# Antibody Fv design against a bacterial cupin type-2 domain-containing protein

Target, a bacterial cupin type-2 domain-containing protein: MVSETRLFPVADFIQPSEDLPIRSVVLETPESVIVVWYVNPGQEIAAHVHPYGQDTWTILSGTADYFQGNGIVSRIKTNDIAVAKPNQVHGARTVGNSPFIFVSVVAPGGAGYALADK

Starting Fv, with heavy (HC) and light (LC) chains each numbered sequentially: VH: QVELVQSGAEVKKPGESLKISCKGSGYSIDDSSFGWVRQAPGKGLEWMGEIRLYKGKTEYSPSFQGQVTISADKSISTAYLQWSSLKASDTAMYYCARITHLYFIFEYWGQGTLVTVSS VL: DIALTQPASVSGSPGQSITISCTGTSSDIGGSNYLSWYQQHPGKAPKLMIYEARQLPSGVSNRFSGSKSGNTASLTISGLQAEDEADYYCSSYVPKQKIYVFGGGTKLTVL

The two are predicted to dock like this:
């Protein structure tokens, strides 16, 4: 018997790493991909774009430098929402002594990617 | 337009040293990671290790730890694979590939360097 | 020792669909979505066909699709064409060991 799970505690998807941050997928559907990120001090999510989708970040904890391309970097912190529309550069480097934790929703599913310059 | 260009084919004898290269272009240099992948004649692909170009951090497959040296010169965007003493069993095609850590994939590949070790 | 098991060969006729399996463990395939598939024609470098278990890179035909269930990943090629004849490798990243593992490869023959 398969019942549809609709509640996903963020804590169940936290995957700390000593070196490279882990892309922890909560749910993937044709409509979106939901990911929890846990990015330790000194770690980085590489600058990239999604050609066919939007990536929306909701920051749960910590602080990071948010890459927007062309050398544009903004400080992002707890309770911020960051939006990268199709082909908008985004990435982050954790600052301070605490992990940077956020939920990413990429919509639609199959948005693609390409690495980009900060 | 990521491009990886490898050094040319090598014919060597057992016991000789060798250093082959992979030059990358196009991209974000800070996120460059070069992986080395071996393919013995008629066999499958084997990951040997990787180096992050600007951090200099190297990871080796347990099967190749101590067998080869992976290094880089970030000023020319080049990764290297080096043997101090080749064996006949090192005869293989050697690919470099750009590893993209966002998804842990071998996204772009060089053309390969054929190394033949025979007496 | 971490290994990804693939069938040595599969075959199909033009226009049919075929599936290539890749079986691992909870430490690799079962534990993450870090699964990718590569196509290699004779004498050529491998080419990325699928990332994150089922995503298509730009320029890859949607005749290729990927899926994952438990410890087994699958690559499906629909509308089989002669140029699909190649070797196919799955690969997984294993975060705890910080290693990449390739499957043994599957030779696809188009009859």
């Amino acid at each position: 018997m398969v019942s549809e799970t609709r509640l996903f505690p963020v804590a169940d998807f936290i995957q700390p790493s000593e070196d490279l941050p882990i892309r922890s997928v909560v749910l993937e559907t044709p409509e979106s991909v939901i990911v929890v990120w846990y990015v330790n001090p000194g770690q980085e999510i590489a600058a990239h774009v999604h050609p066919y989708g939007q990536d929306t970040w909701t920051i749960l904890s910590g602080t990071a430098d948010y890459f927007q391309g062309n050398g544009i970097v903004s400080r992002i912190k707890t309770n911020d929402i960051a939006v990268a529309k199709p082909n908008q550069v985004h990435g982050a480097r954790t600052v301070g002594n605490s992990p940077f934790i956020f939920v990413s929703v990429v919509a639609p599913g199959g948005a693609g990617y390409a690495l980009a310059d900060k | 337009q990521v491009e990886l260009v490898q050094s040319g084919a090598e014919v060597k004898k057992p016991g000789e040293s060798l250093k082959i290269s992979c030059k990358g272009s196009g991209y974000s240099i800070d996120d460059s990671s070069f992986g080395w992948v071996r393919q013995a004649p008629g066999k499958g692909l084997e990951w040997m290790g990787e180096i992050r170009l600007y951090k200099g951090k190297t990871e080796y497959s347990p099967s190749f730890q101590g067998q080869v040296t992976i290094s880089a010169d970030k000023s020319i965007s080049t990764a290297y694979l080096q043997w101090s003493s080749l064996k006949a069993s090192d005869t293989a095609m050697y690919y470099c590939a750009r590893i993209t850590h966002l998804y842990f994939i071998f996204e772009y590949w060089g053309q390969g360097t054929l190394v033949t070790v025979s007496s | 020792d971490i290994a990804l098991t693939q069938p040595a060969s599969v075959s199909g006729s033009p226009g049919q669909s075929i599936t290539i399996s890749c079986t691992g463990t909870s430490s690799d395939i079962g534990g993450s979505n870090y699964l990718s598939w590569y196509q290699q024609h004779p004498g050529k470098a491998p080419k990325l066909m699928i990332y994150e278990a089922r995503q298509l890179p730009s320029g890859v035909s949607n005749r290729f699709s990927g899926s994952k269930s438990g410890n087994t990943a699958s690559l499906t090629i629909s509308g089989l064409q002669a140029e699909d004849e190649a070797d196919y490798y799955c690969s997984s990243y294993v975060p705890k060991q910080k290693i990449y593992v390739f499957g043994g490869g599957t030779k696809l023959t188009v009859l």

All structures and binding effects described here were predicted by computation, not measured in a laboratory.

## 1. HC R52Y/L102I/Y103D

Predicted binding was far weaker with HC R52Y/L102I/Y103D. In the starting design, CDR-H2 Arg52 formed a salt bridge with target Asp19. In CDR-H3, Leu102 lay against target Trp37 and His48, and Tyr103 against target Arg23 and Tyr113. The variant could not be placed reliably, perhaps because it gave up both a charge pair and a well-packed ring.

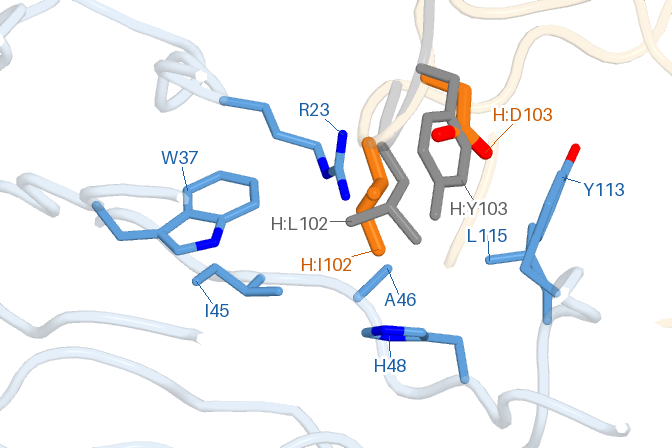
HC L102I/Y103D laid onto the parent pose near target Arg23, Trp37, His48 and Tyr113, with old side chains gray, new ones orange and target residues blue. Only one of the repeated predictions is pictured each time, with dashes for its possible hydrogen bonds; the text goes by what most predictions agree on, which may be fewer bonds.

## 2. HC R98V/H101W

HC R98V/H101W was predicted to destabilize the complex severely. Within CDR-H3, Arg98 had only grazed target Leu115, while His101 had rested on target Leu20. No dependable binding mode emerged. Tryptophan may have been too bulky, or the arginine may have supported the loop's shape.

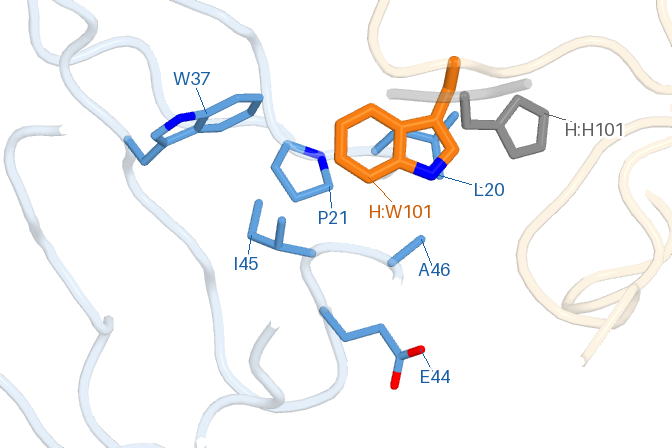
HC H101W near target Leu20, Pro21 and Trp37.

## 3. HC Y27H/E107R

The modelled interface deteriorated sharply with HC Y27H/E107R. CDR-H1 Tyr27 had made no consistent contact, whereas CDR-H3 Glu107 had hydrogen-bonded to target Tyr113. The charge reversal is therefore the likelier cause, although the mutations were not separated and the variant's placement was uncertain.

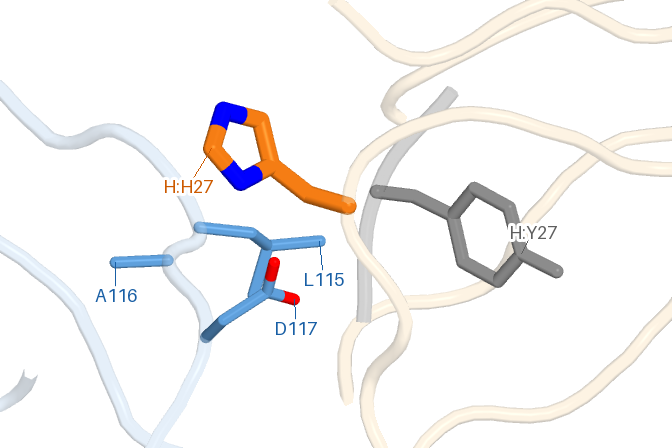
HC Y27H near target Leu115, Ala116 and Asp117.

## 4. HC I105P

On its own, HC I105P was predicted to be highly damaging. CDR-H3 Ile105 had packed against target Tyr113, and the variant gave no trustworthy complex. Proline offers less hydrophobic reach and restricts the backbone, so it may have disturbed both the contact and the loop.

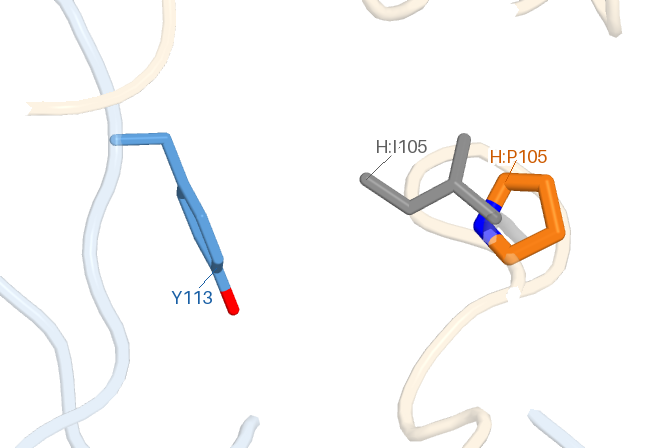
HC I105P beside target Tyr113.

## 5. HC R98M/I105Y and LC Q55H

Combining HC R98M/I105Y with LC Q55H greatly reduced predicted binding. The mutations replaced HC Arg98 at the edge of target Leu115, HC Ile105 on target Tyr113, and CDR-L2 Gln55, which had hydrogen-bonded to target Glu28. Without a reliable model of the variant, the loss could not be traced to any one of them.

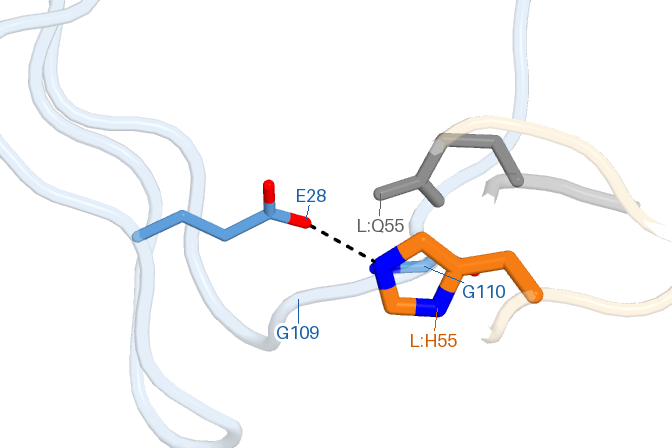
LC Q55H near target Glu28, Gly109 and Gly110.

## 6. HC S28K/D31W and LC S58Y

HC S28K/D31W with LC S58Y weakened predicted binding. In CDR-H1, Lys28 only brushed target Asp117, as serine had. HC Trp31 removed a negative charge near target Glu44 and packed against that residue and target Lys118. CDR-L2 Tyr58 firmed up a marginal contact with target Tyr52. These apparent gains did not explain the result.

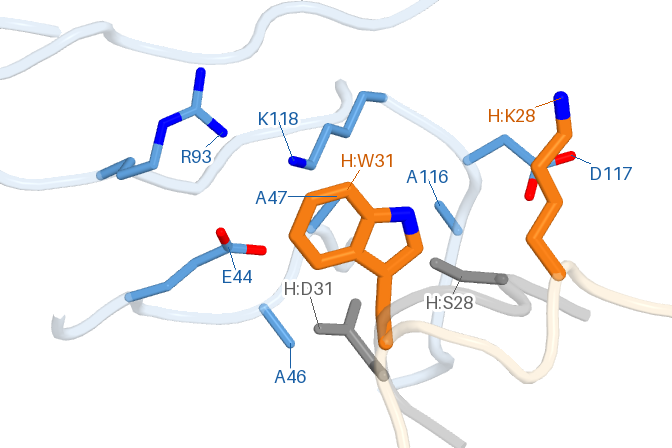
HC S28K/D31W near target Glu44, Asp117 and Lys118.

## 7. HC S28T/D31N/R52K

HC S28T/D31N/R52K was predicted to destabilize the complex. HC Thr28 made no lasting contact, while HC Asn31 replaced a like-charge approach to target Glu44 with a hydrogen bond and touched target Ala46. HC Lys52 kept arginine's contacts with target Asp19 and Leu20. Lysine may have been a poorer geometric match, but the contacts showed no clear cause.

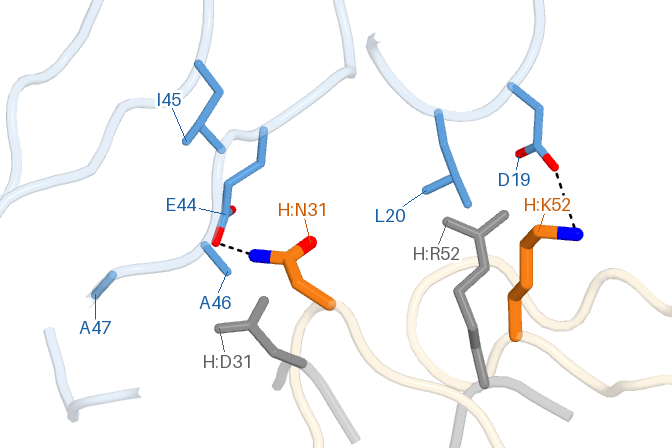
HC D31N/R52K near target Asp19, Leu20, Glu44 and Ala46.

## 8. HC S28T and LC P57M

The modelled interface improved with HC S28T and LC P57M, and this variant became the parent sequence. HC Thr28 packed against target Asp117 and hydrogen-bonded to it, where serine had hardly reached. In CDR-L2, Met57 met target Tyr113, whereas proline had made no regular contact. A flexible hydrophobic side chain plausibly suits that ring, although either mutation could have supplied the gain.

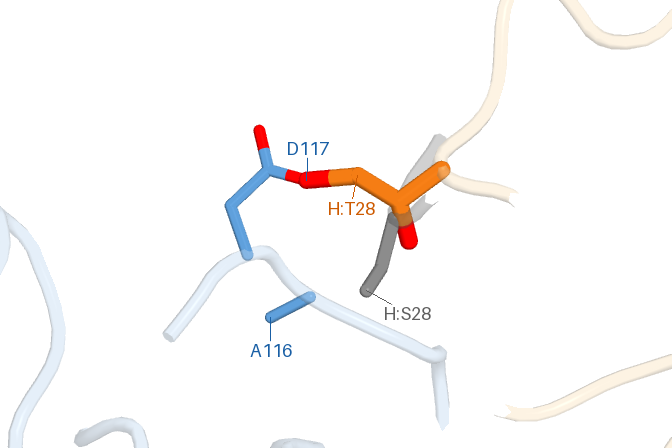
HC S28T beside target Ala116 and Asp117.

## 9. HC I105L and LC Y34W

Predicted binding was reduced by HC I105L with LC Y34W. HC Leu105 kept little of isoleucine's contact with target Tyr113, suggesting that side-chain branching matters there. CDR-L1 Trp34 still touched target Ile22 and hydrogen-bonded to the backbone of target Arg23, but traded packing on Arg23 for target Gln15. HC Thr28 also lost its packing against target Asp117.

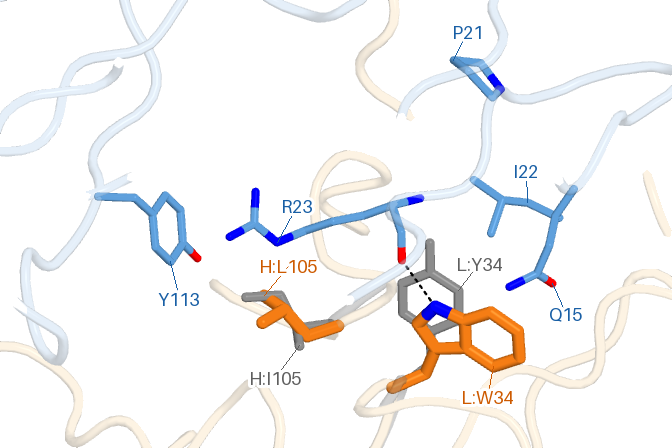
LC Y34W and HC I105L near target Gln15, Ile22, Arg23 and Tyr113.

## 10. LC G31N

LC G31N left predicted binding essentially unchanged, and the parent sequence was retained. Neither residue at this CDR-L1 position engaged the target consistently. Elsewhere, HC Thr28 lost its hydrogen bond to target Asp117 and HC Asp30 its salt bridge to target Lys118, which suggests that these contacts contributed little.

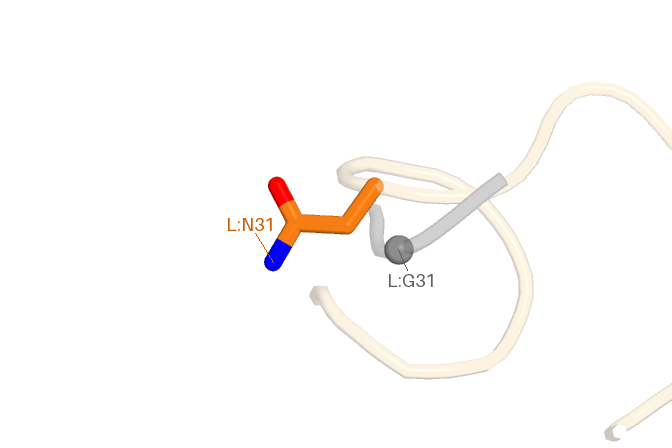
LC G31N, with no target residue close enough to be drawn.

## 11. LC Y34F

Predicted binding was stronger with LC Y34F, which was carried forward. Phenylalanine preserved the packing against target Ile22 and Arg23 but gave up the hydrogen bond to the Arg23 backbone. The ring thus appeared to be the useful part. The hydroxyl's bond may not have repaid the cost of removing it from water.

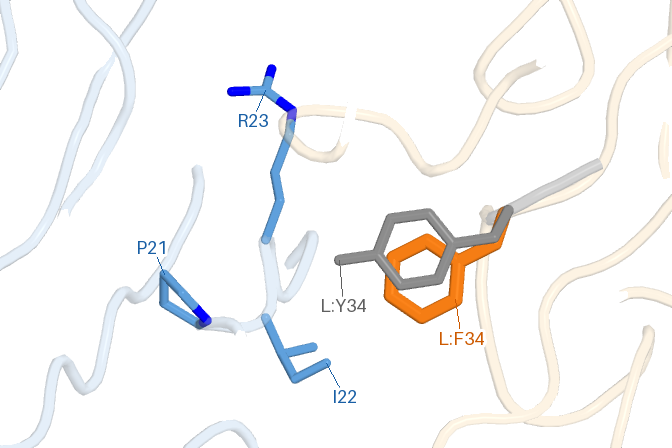
LC Y34F beside target Pro21, Ile22 and Arg23.

## 12. HC T28S/D30T

HC T28S/D30T was predicted to be tolerated, but brought no gain and was not kept. HC Ser28 lost the hydrogen bond to target Asp117, and HC Thr30 lost aspartate's faint contact with target Lys118. This again suggested that the CDR-H1 edge of the interface mattered little.

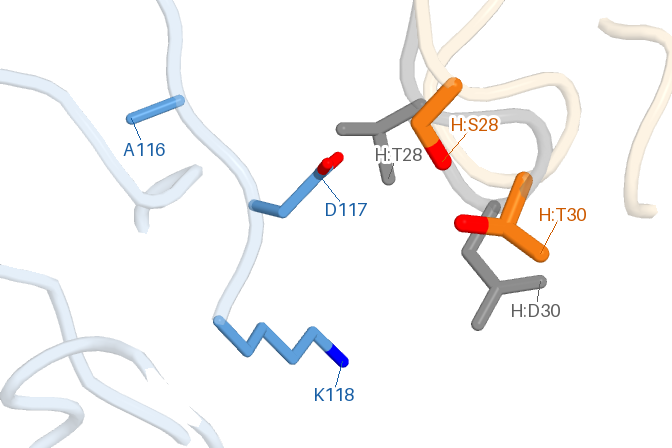
HC T28S/D30T near target Ala116, Asp117 and Lys118.

## 13. HC Y54D/T100V and LC G31N

HC Y54D/T100V with LC G31N was predicted to be advantageous, and all three mutations entered the parent sequence. CDR-H3 Val100 sat against target Leu115 as threonine had, with a methyl in place of the hydroxyl, plausibly a better match for leucine. CDR-H2 position 54 had no stable contact before or after, LC Asn31 just grazed target Gln15, and LC Lys98 lost a salt bridge to target Glu18. Since LC G31N had been neutral alone, the HC pair was the likelier source of the gain, though neither was tested singly.

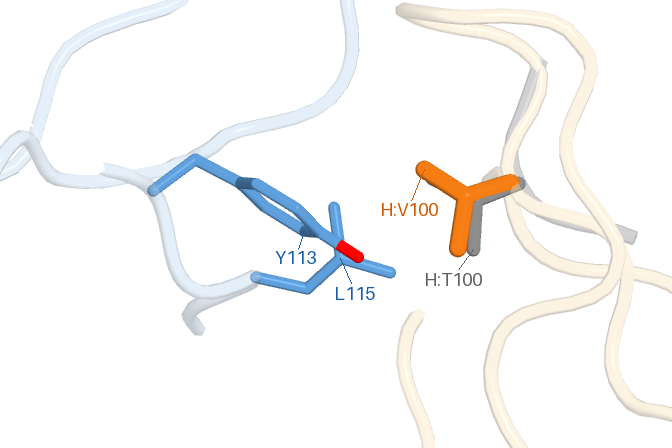
HC T100V beside target Tyr113 and Leu115.

## 14. HC I29L

With HC I29L, predicted binding stayed about the same, and the mutation was not adopted. Neither side chain at this CDR-H1 position made a persistent target contact. HC Leu102 lost its packing against target Trp37 at no evident cost.

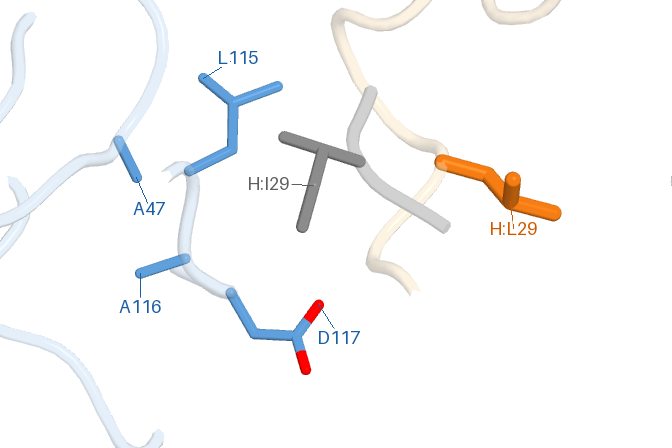
HC I29L with target Ala47, Leu115 and Asp117.

## 15. HC Y103G

HC Y103G was predicted to destabilize the complex greatly. The tyrosine had lain against target Arg23 and Tyr113, and without it the Fv found no well-defined position. Glycine removes the whole side chain and loosens the backbone, so it probably cost CDR-H3 an anchor.

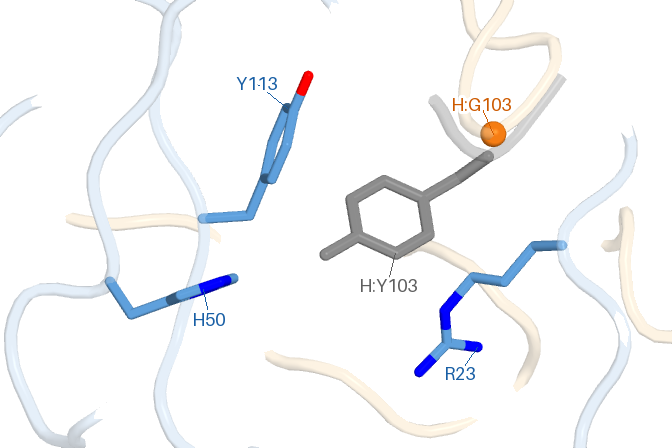
HC Y103G near target Arg23, His50 and Tyr113.

## 16. HC I105A and LC M57G

Predicted binding was much weaker after HC I105A with LC M57G. In the parent sequence, HC Ile105 packed against target Tyr113, which LC Met57 by then only skimmed. The variant gave no credible binding geometry. Shortening the isoleucine is the more plausible cause, though it was not isolated.

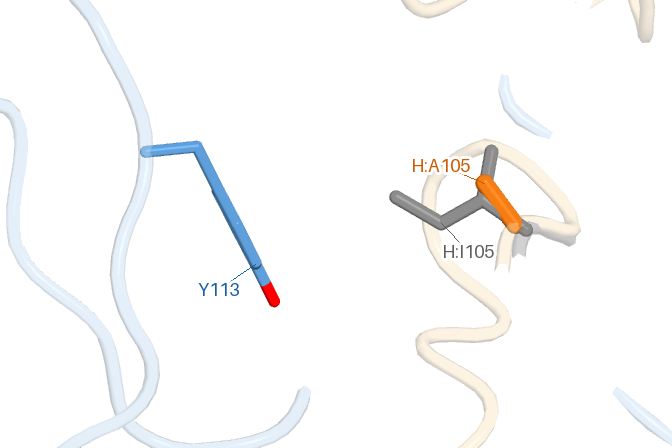
HC I105A beside target Tyr113.

## Final design and what the target wants

Variant 13 was the best overall, with far stronger predicted binding than the starting Fv. It carried HC S28T/Y54D/T100V and LC G31N/Y34F/P57M.

Final sequence: VH: QVELVQSGAEVKKPGESLKISCKGSGYTIDDSSFGWVRQAPGKGLEWMGEIRLDKGKTEYSPSFQGQVTISADKSISTAYLQWSSLKASDTAMYYCARIVHLYFIFEYWGQGTLVTVSS VL: DIALTQPASVSGSPGQSITISCTGTSSDIGNSNFLSWYQQHPGKAPKLMIYEARQLMSGVSNRFSGSKSGNTASLTISGLQAEDEADYYCSSYVPKQKIYVFGGGTKLTVL

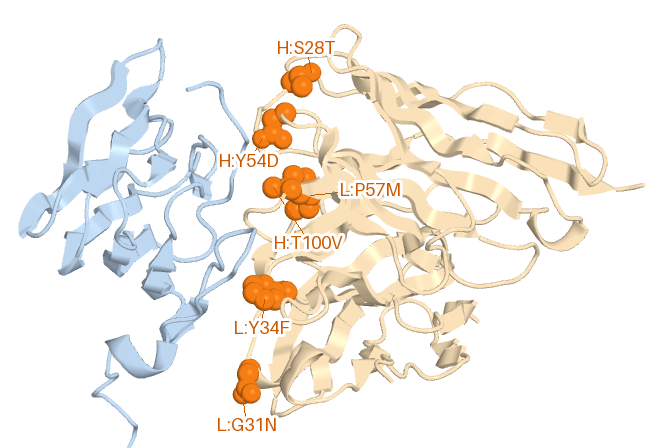
The whole final complex, with the target pale blue, the binder pale orange and side chains that differ from the start as orange spheres.

The predictions favor close packing around target Tyr113, supplied by HC Tyr103, HC Ile105 and LC framework Tyr51, with a hydrogen bond from HC Glu107. The rest of CDR-H3 extends this largely nonpolar surface: HC Val100 meets target Leu115, HC His101 and Phe104 meet target Leu20, and HC Leu102 meets target Trp37 and His48. At LC position 34, against target Ile22, phenylalanine is favored over tyrosine.

The best model also retained complementary charges, with HC Arg52 and Lys57 on target Asp19, LC Glu52 on target Arg23, and LC Arg54 on target Glu28, supported by a hydrogen bond from LC Gln55. None of these was tested alone.

The predictions argue most directly against removing the ring at HC 103 or placing proline at HC 105. Every variant that replaced HC Ile105 fared worse, as did the combinations altering HC Arg52, Arg98, His101 or Glu107. HC positions 28 to 30 tolerated modest changes, and extra contacts at the rim did not guarantee a gain. Overall, the predictions favor keeping the CDR-H3 anchors intact and making small, more hydrophobic adjustments beside them.